Engineer: The target is a YlxR family protein from Schaalia canis: MKNPSTSLAEQGEGEGDAEGHPRVAPQRTCAGCGGKASRNTLIRVVANADLHLVVDSQRALPGRGAWVHPAPECVAGAQQRRALPRLLKLPGAAPVPSEEFWRELALAALSEAPTASTHE

The starting antibody Fv, with heavy (HC) and light (LC) chains each numbered sequentially, is: VH: EVQLQQSGAELVKPGASVKLSCTSSGFNLLPFIIQWVKQRPEEGLEWIGRIIVALEETKYDPKFQGKATITVDTSSNTAYLQLNSLTSEDTALYYCTRGPLSGYYGLGYWGQGTLVTVSA VL: DIQMTQSPASLSASVGETVTITCRASGNIRNRLSWFQQKQGKSPQLLVYSASNLADGVPSRFSGSGSGTQYSLKINSLQPEDFGTYYCQHIYSDPLTFGGGTKLEIK

The predicted pose of the binder on its target:
């Protein structure tokens, strides 16, 4: 089993063209665990105009995105590491992410997670 | 460092109630499921119930309906188990644990257990 | 409600032997099964999740397998630190019941 957590220290790829494949969905680094996944499998987070964090369920909101696996461990890791403001390059005066935001992200992760099933 | 720290041992009389606590350090409870488990001396593990923290939604084994109440206080990052109408059958070690949904990214965390002794 | 039947209830084996512990679910649990080890006087610890995935830090001599209603935990080349009690738990549907446990004694 790979150790995904140590690569989180620096994600700073923004537009994220490192993989270079035109036909494959871009890879993104999870803010919680540091593991890479296709962005189609991750939850996108953006900051709105007031610098509050928003879950972008449609992946359609403008601006820099940060990405989180739909797993409780990754939500908790992103919160503990304070990774989302850093990856979104928010200024130091930006509001601290609210408990409501974290609840919304947790609920999104629960609804998008595999149902704890393994496909057979 | 991730821990679930449980409250200290309880010595209580039959008919009383007790409220046990389980405080998380190193991770936020909000995205997780917290379970409570009973273990009588020299016996196996019995599932009491669980709470989906973000929803505050509880489910219990039928044997514990009316006996046990699980709650959470997200501001203190603490889950609780209340046991009512105590009898000698309730003498046991009670564990809190982070849910088995911890998947690929989880380490399965258990509290150290709280001994409840019901004695006349 | 799904019930877990774990066997054997107890097992003696020597260091270096291979043992297998089984759990049978009363209904299909779709690989949503965990294995735990509990050493004397300690909290249970997760060994295997989703039937076959080893938890972090668990030695590779442990392996889980199975599907549907039948699941196994195999311990190759037993070490002295492997004695204790082993439990399965399904996480398919509430209530998330445990198996009855298997006490493994090293002789």
């Amino acid at each position: 089993m790979k150790n995904p957590s140590t690569s989180l220290a620096e994600q700073g790829e923004g537009e994220g063209d490192a993989e270079g494949h035109p036909r494959v969905a871009p890879q993104r680094t999870c803010a919680g665990c540091g593991g890479k996944a296709s962005r189609n499998t991750l939850i996108r987070v953006v900051a709105n105009a007031d610098l509050h964090l928003v879950v972008d369920s449609q992946r359609a909101l403008p601006g820099r995105g940060a990405w989180v696996h739909p797993a409780p461990e990754c939500v908790a890791g992103a919160q503990q590491r304070r990774a989302l403001p850093r990856l979104l390059k928010l200024p130091g005066a930006a509001p601290v992410p609210s408990e409501e935001f974290w609840r919304e992200l947790a609920l999104a992760a629960l609804s998008e997670a595999p149902t704890a099933s393994t496909h057979e | 460092e991730v821990q679930l720290q449980q409250s200290g041992a309880e010595l209580v009389k039959p008919g009383a109630s007790v409220k046990l606590s389980c405080t998380s350090s190193g991770f936020n409870l909000l995205p997780f499921i917290i379970q409570w488990v009973k273990q009588r001396p020299e016996e196996g593990l019995e599932w009491i119930g669980r709470i989906i923290v973000a929803l505050e939604e509880t489910k219990y084994d039928p044997k514990f309906q009316g006996k046990a109440t699980i709650t959470v206080d997200t501001s203190s990052n603490t889950a609780y188990l209340q046991l009512n109408s105590l009898t000698s059958e309730d003498t046991a070690l009670y564990y809190c644990t982070r849910g088995p949904l911890s998947g690929y990214y989880g380490l399965g965390y258990w509290g150290q257990g709280t001994l409840v002794t019901v004695s006349a | 409600d799904i019930q877990m039947t774990q066997s054997p209830a107890s097992l003696s084996a020597s260091v270096g032997e291979t043992v297998t512990i089984t759990c049978r679910a009363s209904g299909n649990i779709r690989n949503r099964l965990s294995w735990f080890q509990q050493k004397q006087g300690k909290s249970p610890q997760l060994l295997v999740y989703s039937a076959s995935n080893l938890a972090d830090g668990v030695p590779s001599r442990f392996s889980g397998s199975g599907s549907g209603t039948q699941y196994s935990l195999k311990i190759n080349s037993l070490q002295p630190e492997d004695f204790g009690t082993y439990y399965c738990q399904h996480i398919y549907s509430d209530p998330l019941t445990f198996g009855g446990g298997t006490k493994l004694e090293i002789k």

Analyst: All structures and binding changes here are computed, not measured in a lab.

Engineer: The first trial makes HC Arg98Gly and Gly106Ile in CDR-H3, where both original residues graze target Glu73. Is affinity likely to rise or fall?

Analyst: Likely to fall, and no reliable pose emerges. Losing a positive charge near Glu73 or crowding the loop could be responsible.

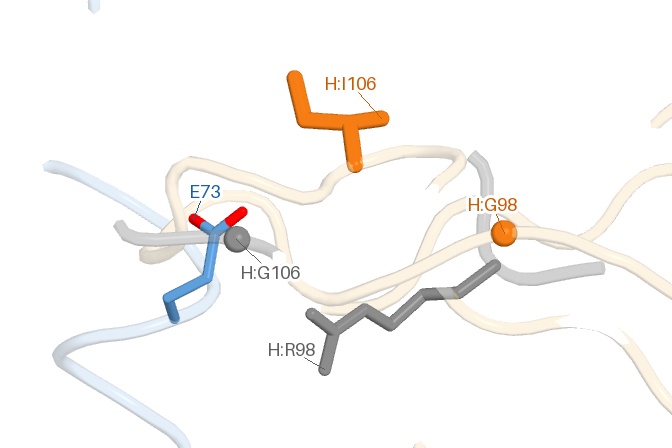
HC Arg98Gly and Gly106Ile overlaid on the earlier pose near target Glu73, with old side chains gray, new ones orange and target residues blue. Throughout, dashed lines are the polar contacts of just the one model drawn; a bond that most other predictions lack is treated as absent in the text.

Engineer: HC Asn28 in CDR-H1 rests against target Gln79, while HC Gly99 in CDR-H3 has no steady contact. After Asn28Asp and Gly99Leu, how well does it bind?

Analyst: Probably less well. The pose is uncertain, so contacts cannot explain why.

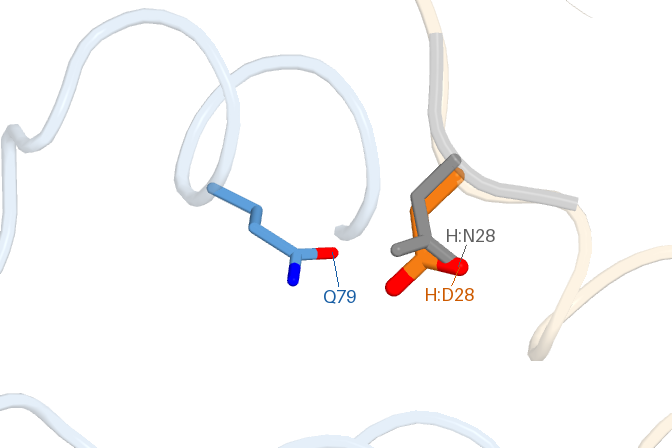
HC Asn28Asp overlaid on the earlier pose near target Gln79.

Engineer: In CDR-H2, HC Val53 brushes target Arg103 and HC Leu55 meets target Leu107. How does Val53Asp with Leu55Lys compare?

Analyst: It is predicted to bind more weakly, without a dependable pose. Two new charges may unsettle the loop, though neither is tested alone.

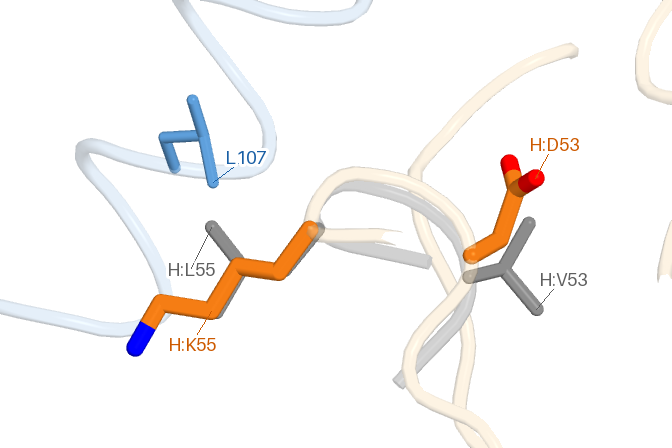
HC Val53Asp and Leu55Lys overlaid on the earlier pose near target Leu107.

Engineer: In CDR-H1, HC Gly26 skims target Gln80, and HC Pro31 lies against target Pro72, Val75 and Ala76. Do Gly26Ala and Pro31Phe preserve, improve or reduce binding?

Analyst: They are predicted to improve it, giving a new lead. Ala26 has no steady contact. Phe31 leaves Pro72, keeps Val75 and Ala76, and reaches target Gln79, Trp102 and Ala106. Its ring plausibly fills a largely hydrophobic patch between two helices, though Ala26 may contribute.

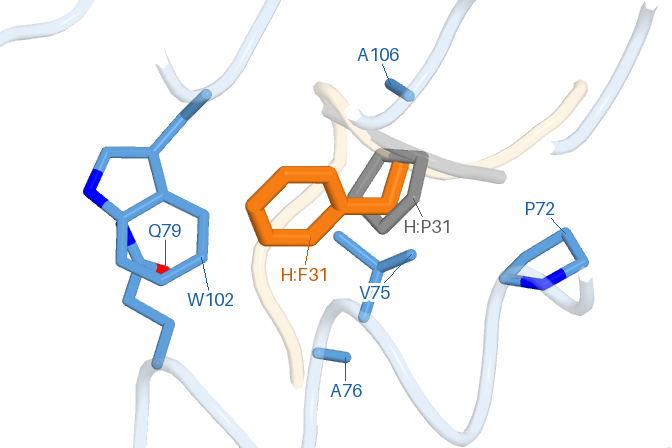
HC Pro31Phe with target Pro72, Val75, Ala76, Gln79, Trp102 and Ala106.

Engineer: HC Gly99 still lacks a steady partner, and HC Tyr105 in CDR-H3 leans on target Glu73. How do Gly99Leu and Tyr105Phe change affinity?

Analyst: They probably raise it greatly, and both carry forward. The pose shifts: Leu99 meets target Pro114, and Phe105 touches Cys74 as well as Glu73. HC Ile33 gains target Leu110 and Ala113, while LC Tyr92 forms a backbone hydrogen bond with target Thr115. Added nonpolar contact may help seat this target loop. Gly99Leu evidently can be accommodated, which casts suspicion on Asn28Asp earlier, although the background differs.

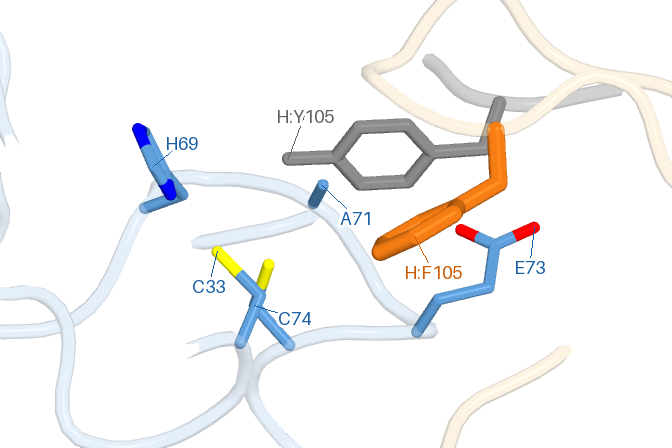
HC Tyr105Phe with target Cys33, His69, Ala71, Glu73 and Cys74.

Engineer: HC Ile52 in CDR-H2 lightly touches target Leu110 and Ala113. Is Ile52Leu likely to gain or lose affinity?

Analyst: Likely neither, so the current lead stays. Leu52 settles against Leu110, apparently an even trade between similar hydrophobic side chains.

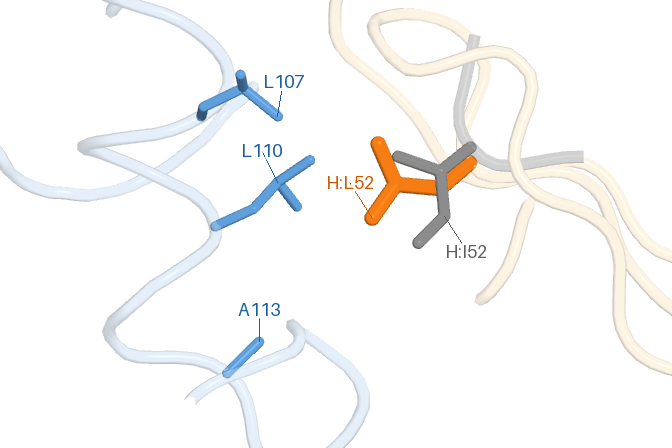
HC Ile52Leu with target Leu107, Leu110 and Ala113.

Engineer: HC Asn28 now hydrogen-bonds to target Gln79, and neighboring HC Phe32 covers target Pro72, Glu73 and Ala76. How well does it bind after Asn28Ile and Phe32Asp?

Analyst: Probably far less well. Ile28 contacts target Ala76 and Gln80 but cannot make that side-chain bond, while Asp32 only grazes Pro72. Contacts with target Trp102, Cys74 and Thr115 are lost elsewhere. Replacing a ring with an acid near Glu73 may compound the missing bond.

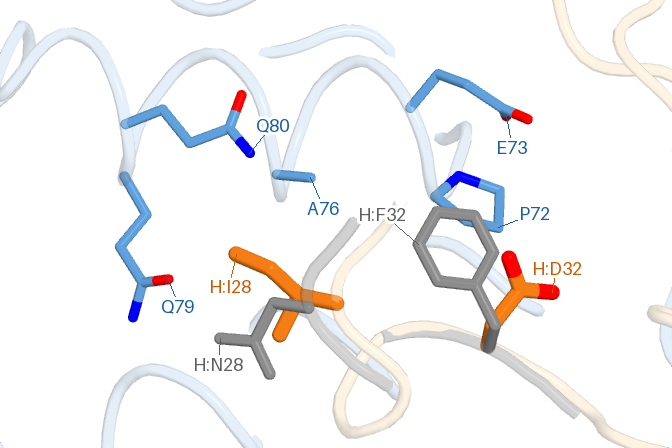
HC Asn28Ile and Phe32Asp with target Pro72, Glu73, Ala76, Gln79 and Gln80.

Engineer: HC Phe31 spans the two helices, and HC Phe105 contacts target Glu73 and Cys74. How does Phe31Pro with Phe105Asn compare with the current lead?

Analyst: Modelled binding is much weaker. Pro31 regains target Pro72 but loses Gln79 and Trp102, and Asn105 hardly reaches Glu73. HC Val53 also loses its backbone bond to target Arg103. Removing both rings probably sacrifices too much packing.

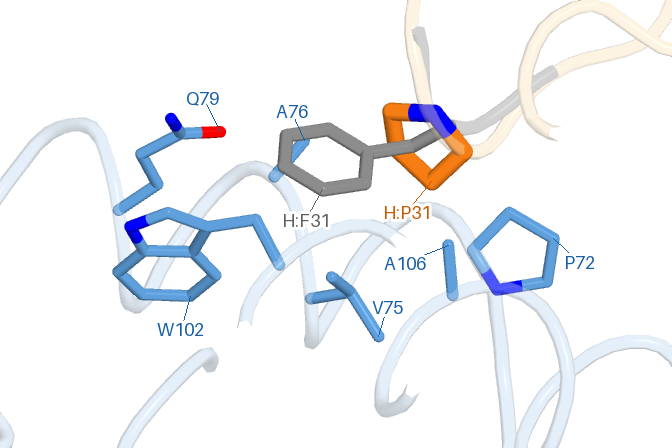
HC Phe31Pro with target Pro72, Val75, Ala76, Gln79, Trp102 and Ala106.

Engineer: LC Leu96 in CDR-L3 sits against target Pro114. Is binding preserved, improved or reduced by LC Leu96Gly together with HC Phe31Leu at the helical patch?

Analyst: Sharply reduced, in the prediction. Leu31 keeps target Val75, Ala76 and Trp102 but misses Gln79 and Ala106, and Gly96 has no lasting contact. Both hydrophobic contacts shrink, so either could matter.

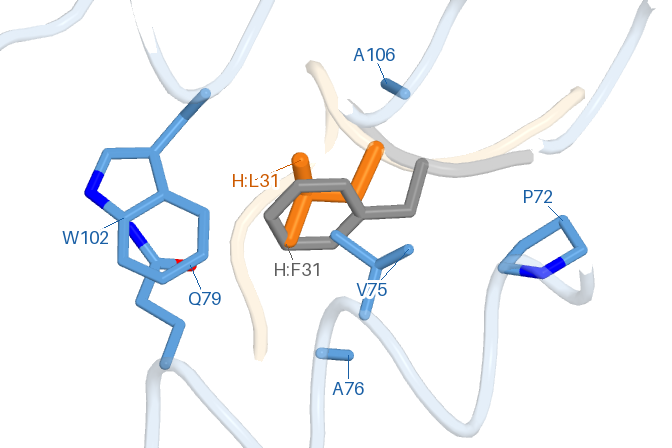
HC Phe31Leu with target Pro72, Val75, Ala76, Gln79, Trp102 and Ala106.

Engineer: HC Leu55 touches target Leu107. How does Leu55Asn alone change affinity?

Analyst: It probably raises it, and this becomes the current lead. Asn55 still touches Leu107, while target Arg103 loses its backbone bond from HC Val53 and its salt bridge with HC Glu56. These contacts don't explain the gain.

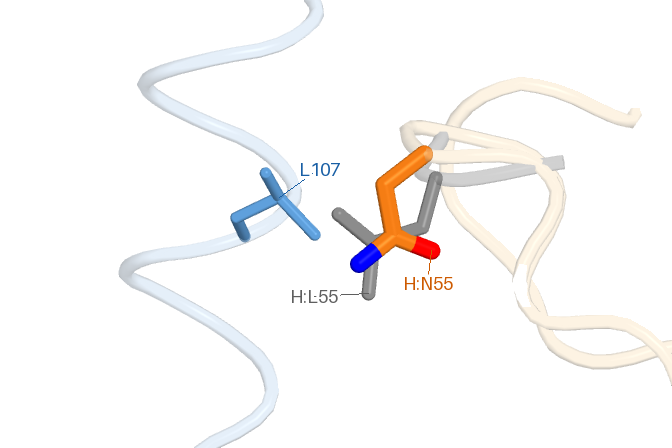
HC Leu55Asn with target Leu107.

Engineer: HC Asn55 adjoins target Leu107, while LC Arg32 in CDR-L1 contacts target Glu112 and hydrogen-bonds to its backbone. Do HC Asn55Arg and LC Arg32Tyr gain or lose affinity?

Analyst: Affinity probably holds, and the lead is unchanged. Arg55 keeps Leu107 and bonds to the backbone of target Ala116. Tyr32 retains the Glu112 bond and meets target Pro114. HC Arg50 gains bonds to target Thr115, but HC Leu99 and LC Leu96 leave Pro114, so gains and losses may cancel.

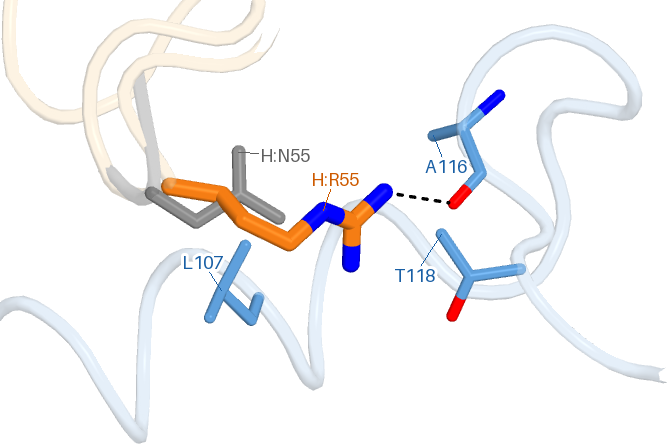
HC Asn55Arg with target Leu107, Ala116 and Thr118.

Engineer: HC Ala54 in CDR-H2 nestles against target Leu107, its backbone bonded to target Arg103. LC Ile91 in CDR-L3 brushes target Pro114. How well does it bind after HC Ala54Lys and LC Ile91Pro?

Analyst: Probably far less well, with no trustworthy pose. Lysine may crowd the helix near positively charged Arg103, or proline may distort CDR-L3.

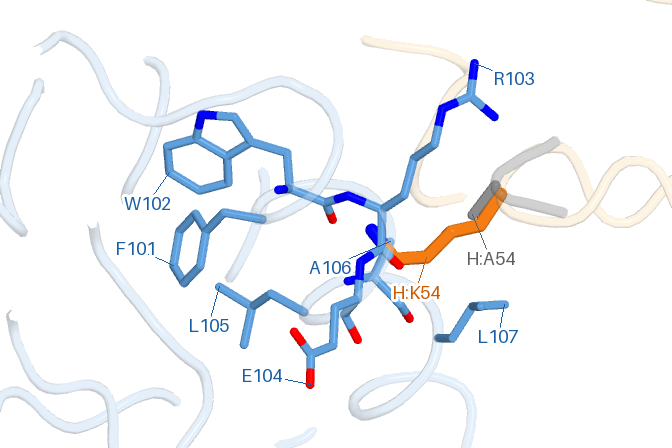
HC Ala54Lys overlaid on the earlier pose beside target Phe101 through Leu107.

Engineer: HC Phe32 covers target Pro72, Glu73 and Ala76. How does Phe32His compare with the current lead?

Analyst: It is expected to bind more weakly. His32 keeps only Pro72, although HC Ala54 gains packing against target Arg103. A smaller, more polar ring seems to cover this helix less well, consistent with the aspartate variant.

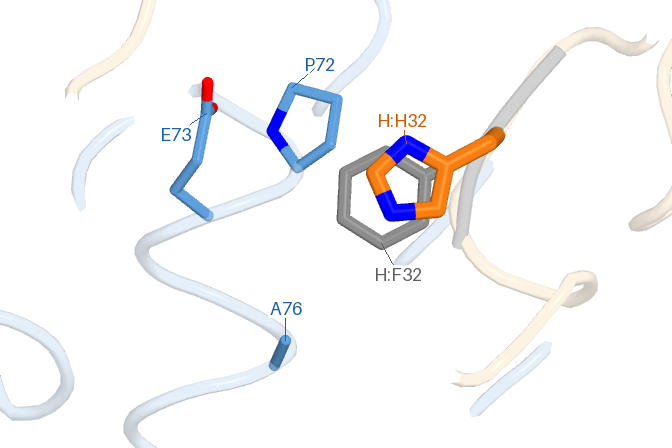
HC Phe32His with target Pro72, Glu73 and Ala76.

Engineer: HC Phe31 occupies the helical patch, and HC Leu99 contacts target Pro114. Is binding preserved, improved or reduced following Phe31Trp and Leu99Ile?

Analyst: Predicted binding is greatly reduced. Trp31 keeps every partner and adds target Pro72, but Ile99 loses Pro114. The bonds from HC Asn28 to target Gln79 and LC Arg32 to target Glu112 disappear. Tryptophan's bulk or isoleucine's branching could be disturbing the fit.

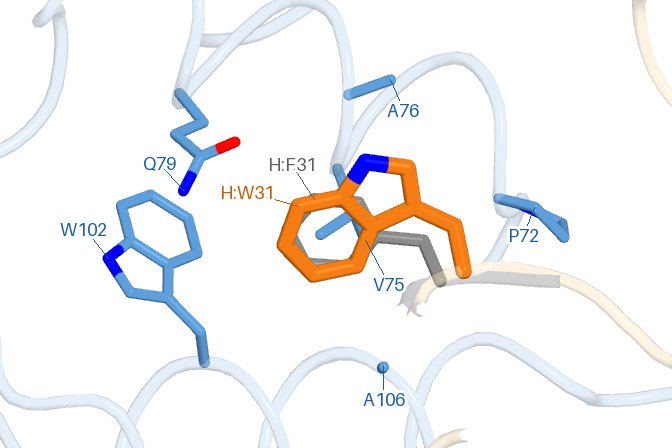
HC Phe31Trp with target Pro72, Val75, Ala76, Gln79, Trp102 and Ala106.

Engineer: HC Tyr104 in CDR-H3 rests on target His69 and Ala71. The backbone of LC Asp94 in CDR-L3 bonds to target Thr115 and Ser117. How do HC Tyr104Met and LC Asp94Asn change affinity?

Analyst: They probably leave it unchanged, so neither is kept. The pose shifts, with Met104 retaining His69 and Asn94 bonding to the backbone of target His119. Both leucines leave target Pro114, while LC Arg32 trades its Glu112 bond for one to Pro114's backbone. This target loop seems to allow alternative arrangements.

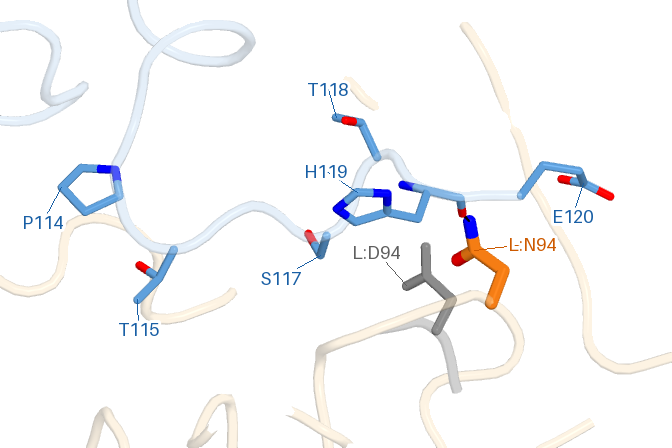
LC Asp94Asn with target Pro114, Thr115 and Ser117 through Glu120.

Engineer: Which design is best overall?

Analyst: The one carrying HC Gly26Ala, Pro31Phe, Leu55Asn, Gly99Leu and Tyr105Phe, with a confidently modelled interface and far stronger predicted binding than the start: VH: EVQLQQSGAELVKPGASVKLSCTSSAFNLLFFIIQWVKQRPEEGLEWIGRIIVANEETKYDPKFQGKATITVDTSSNTAYLQLNSLTSEDTALYYCTRLPLSGYFGLGYWGQGTLVTVSA VL: DIQMTQSPASLSASVGETVTITCRASGNIRNRLSWFQQKQGKSPQLLVYSASNLADGVPSRFSGSGSGTQYSLKINSLQPEDFGTYYCQHIYSDPLTFGGGTKLEIK

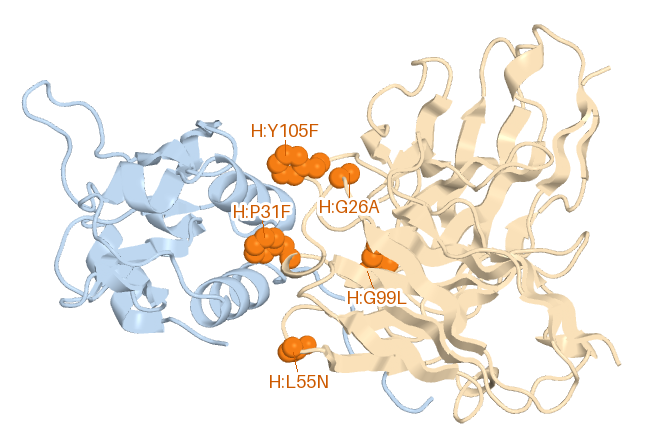
The final complex, with target pale blue, binder pale orange and substituted side chains as orange spheres.

Engineer: What does this target want from a binder?

Analyst: The predictions favor phenylalanines at HC 31, 32 and 105, covering the target's Pro72 to Gln79 helix and reaching Trp102 and Ala106. Around them, they favor HC Asn28 bonding to target Gln79, HC Arg98 forming a salt bridge with target Glu73, and small HC Ala54 beside target Arg103 and Leu107, with asparagine over leucine at HC 55. HC Leu99 and LC Leu96 suit target Pro114, supported by LC backbone bonds to Thr115, though this loop tolerates rearrangement.

Avoid smaller or polar replacements for the three rings, and be wary of tryptophan at HC 31, isoleucine at HC 99, lysine at HC 54 and proline at LC 91. Only the preferences at HC 32 and 55 have support from single substitutions; the rest are inferred from pairs and contacts.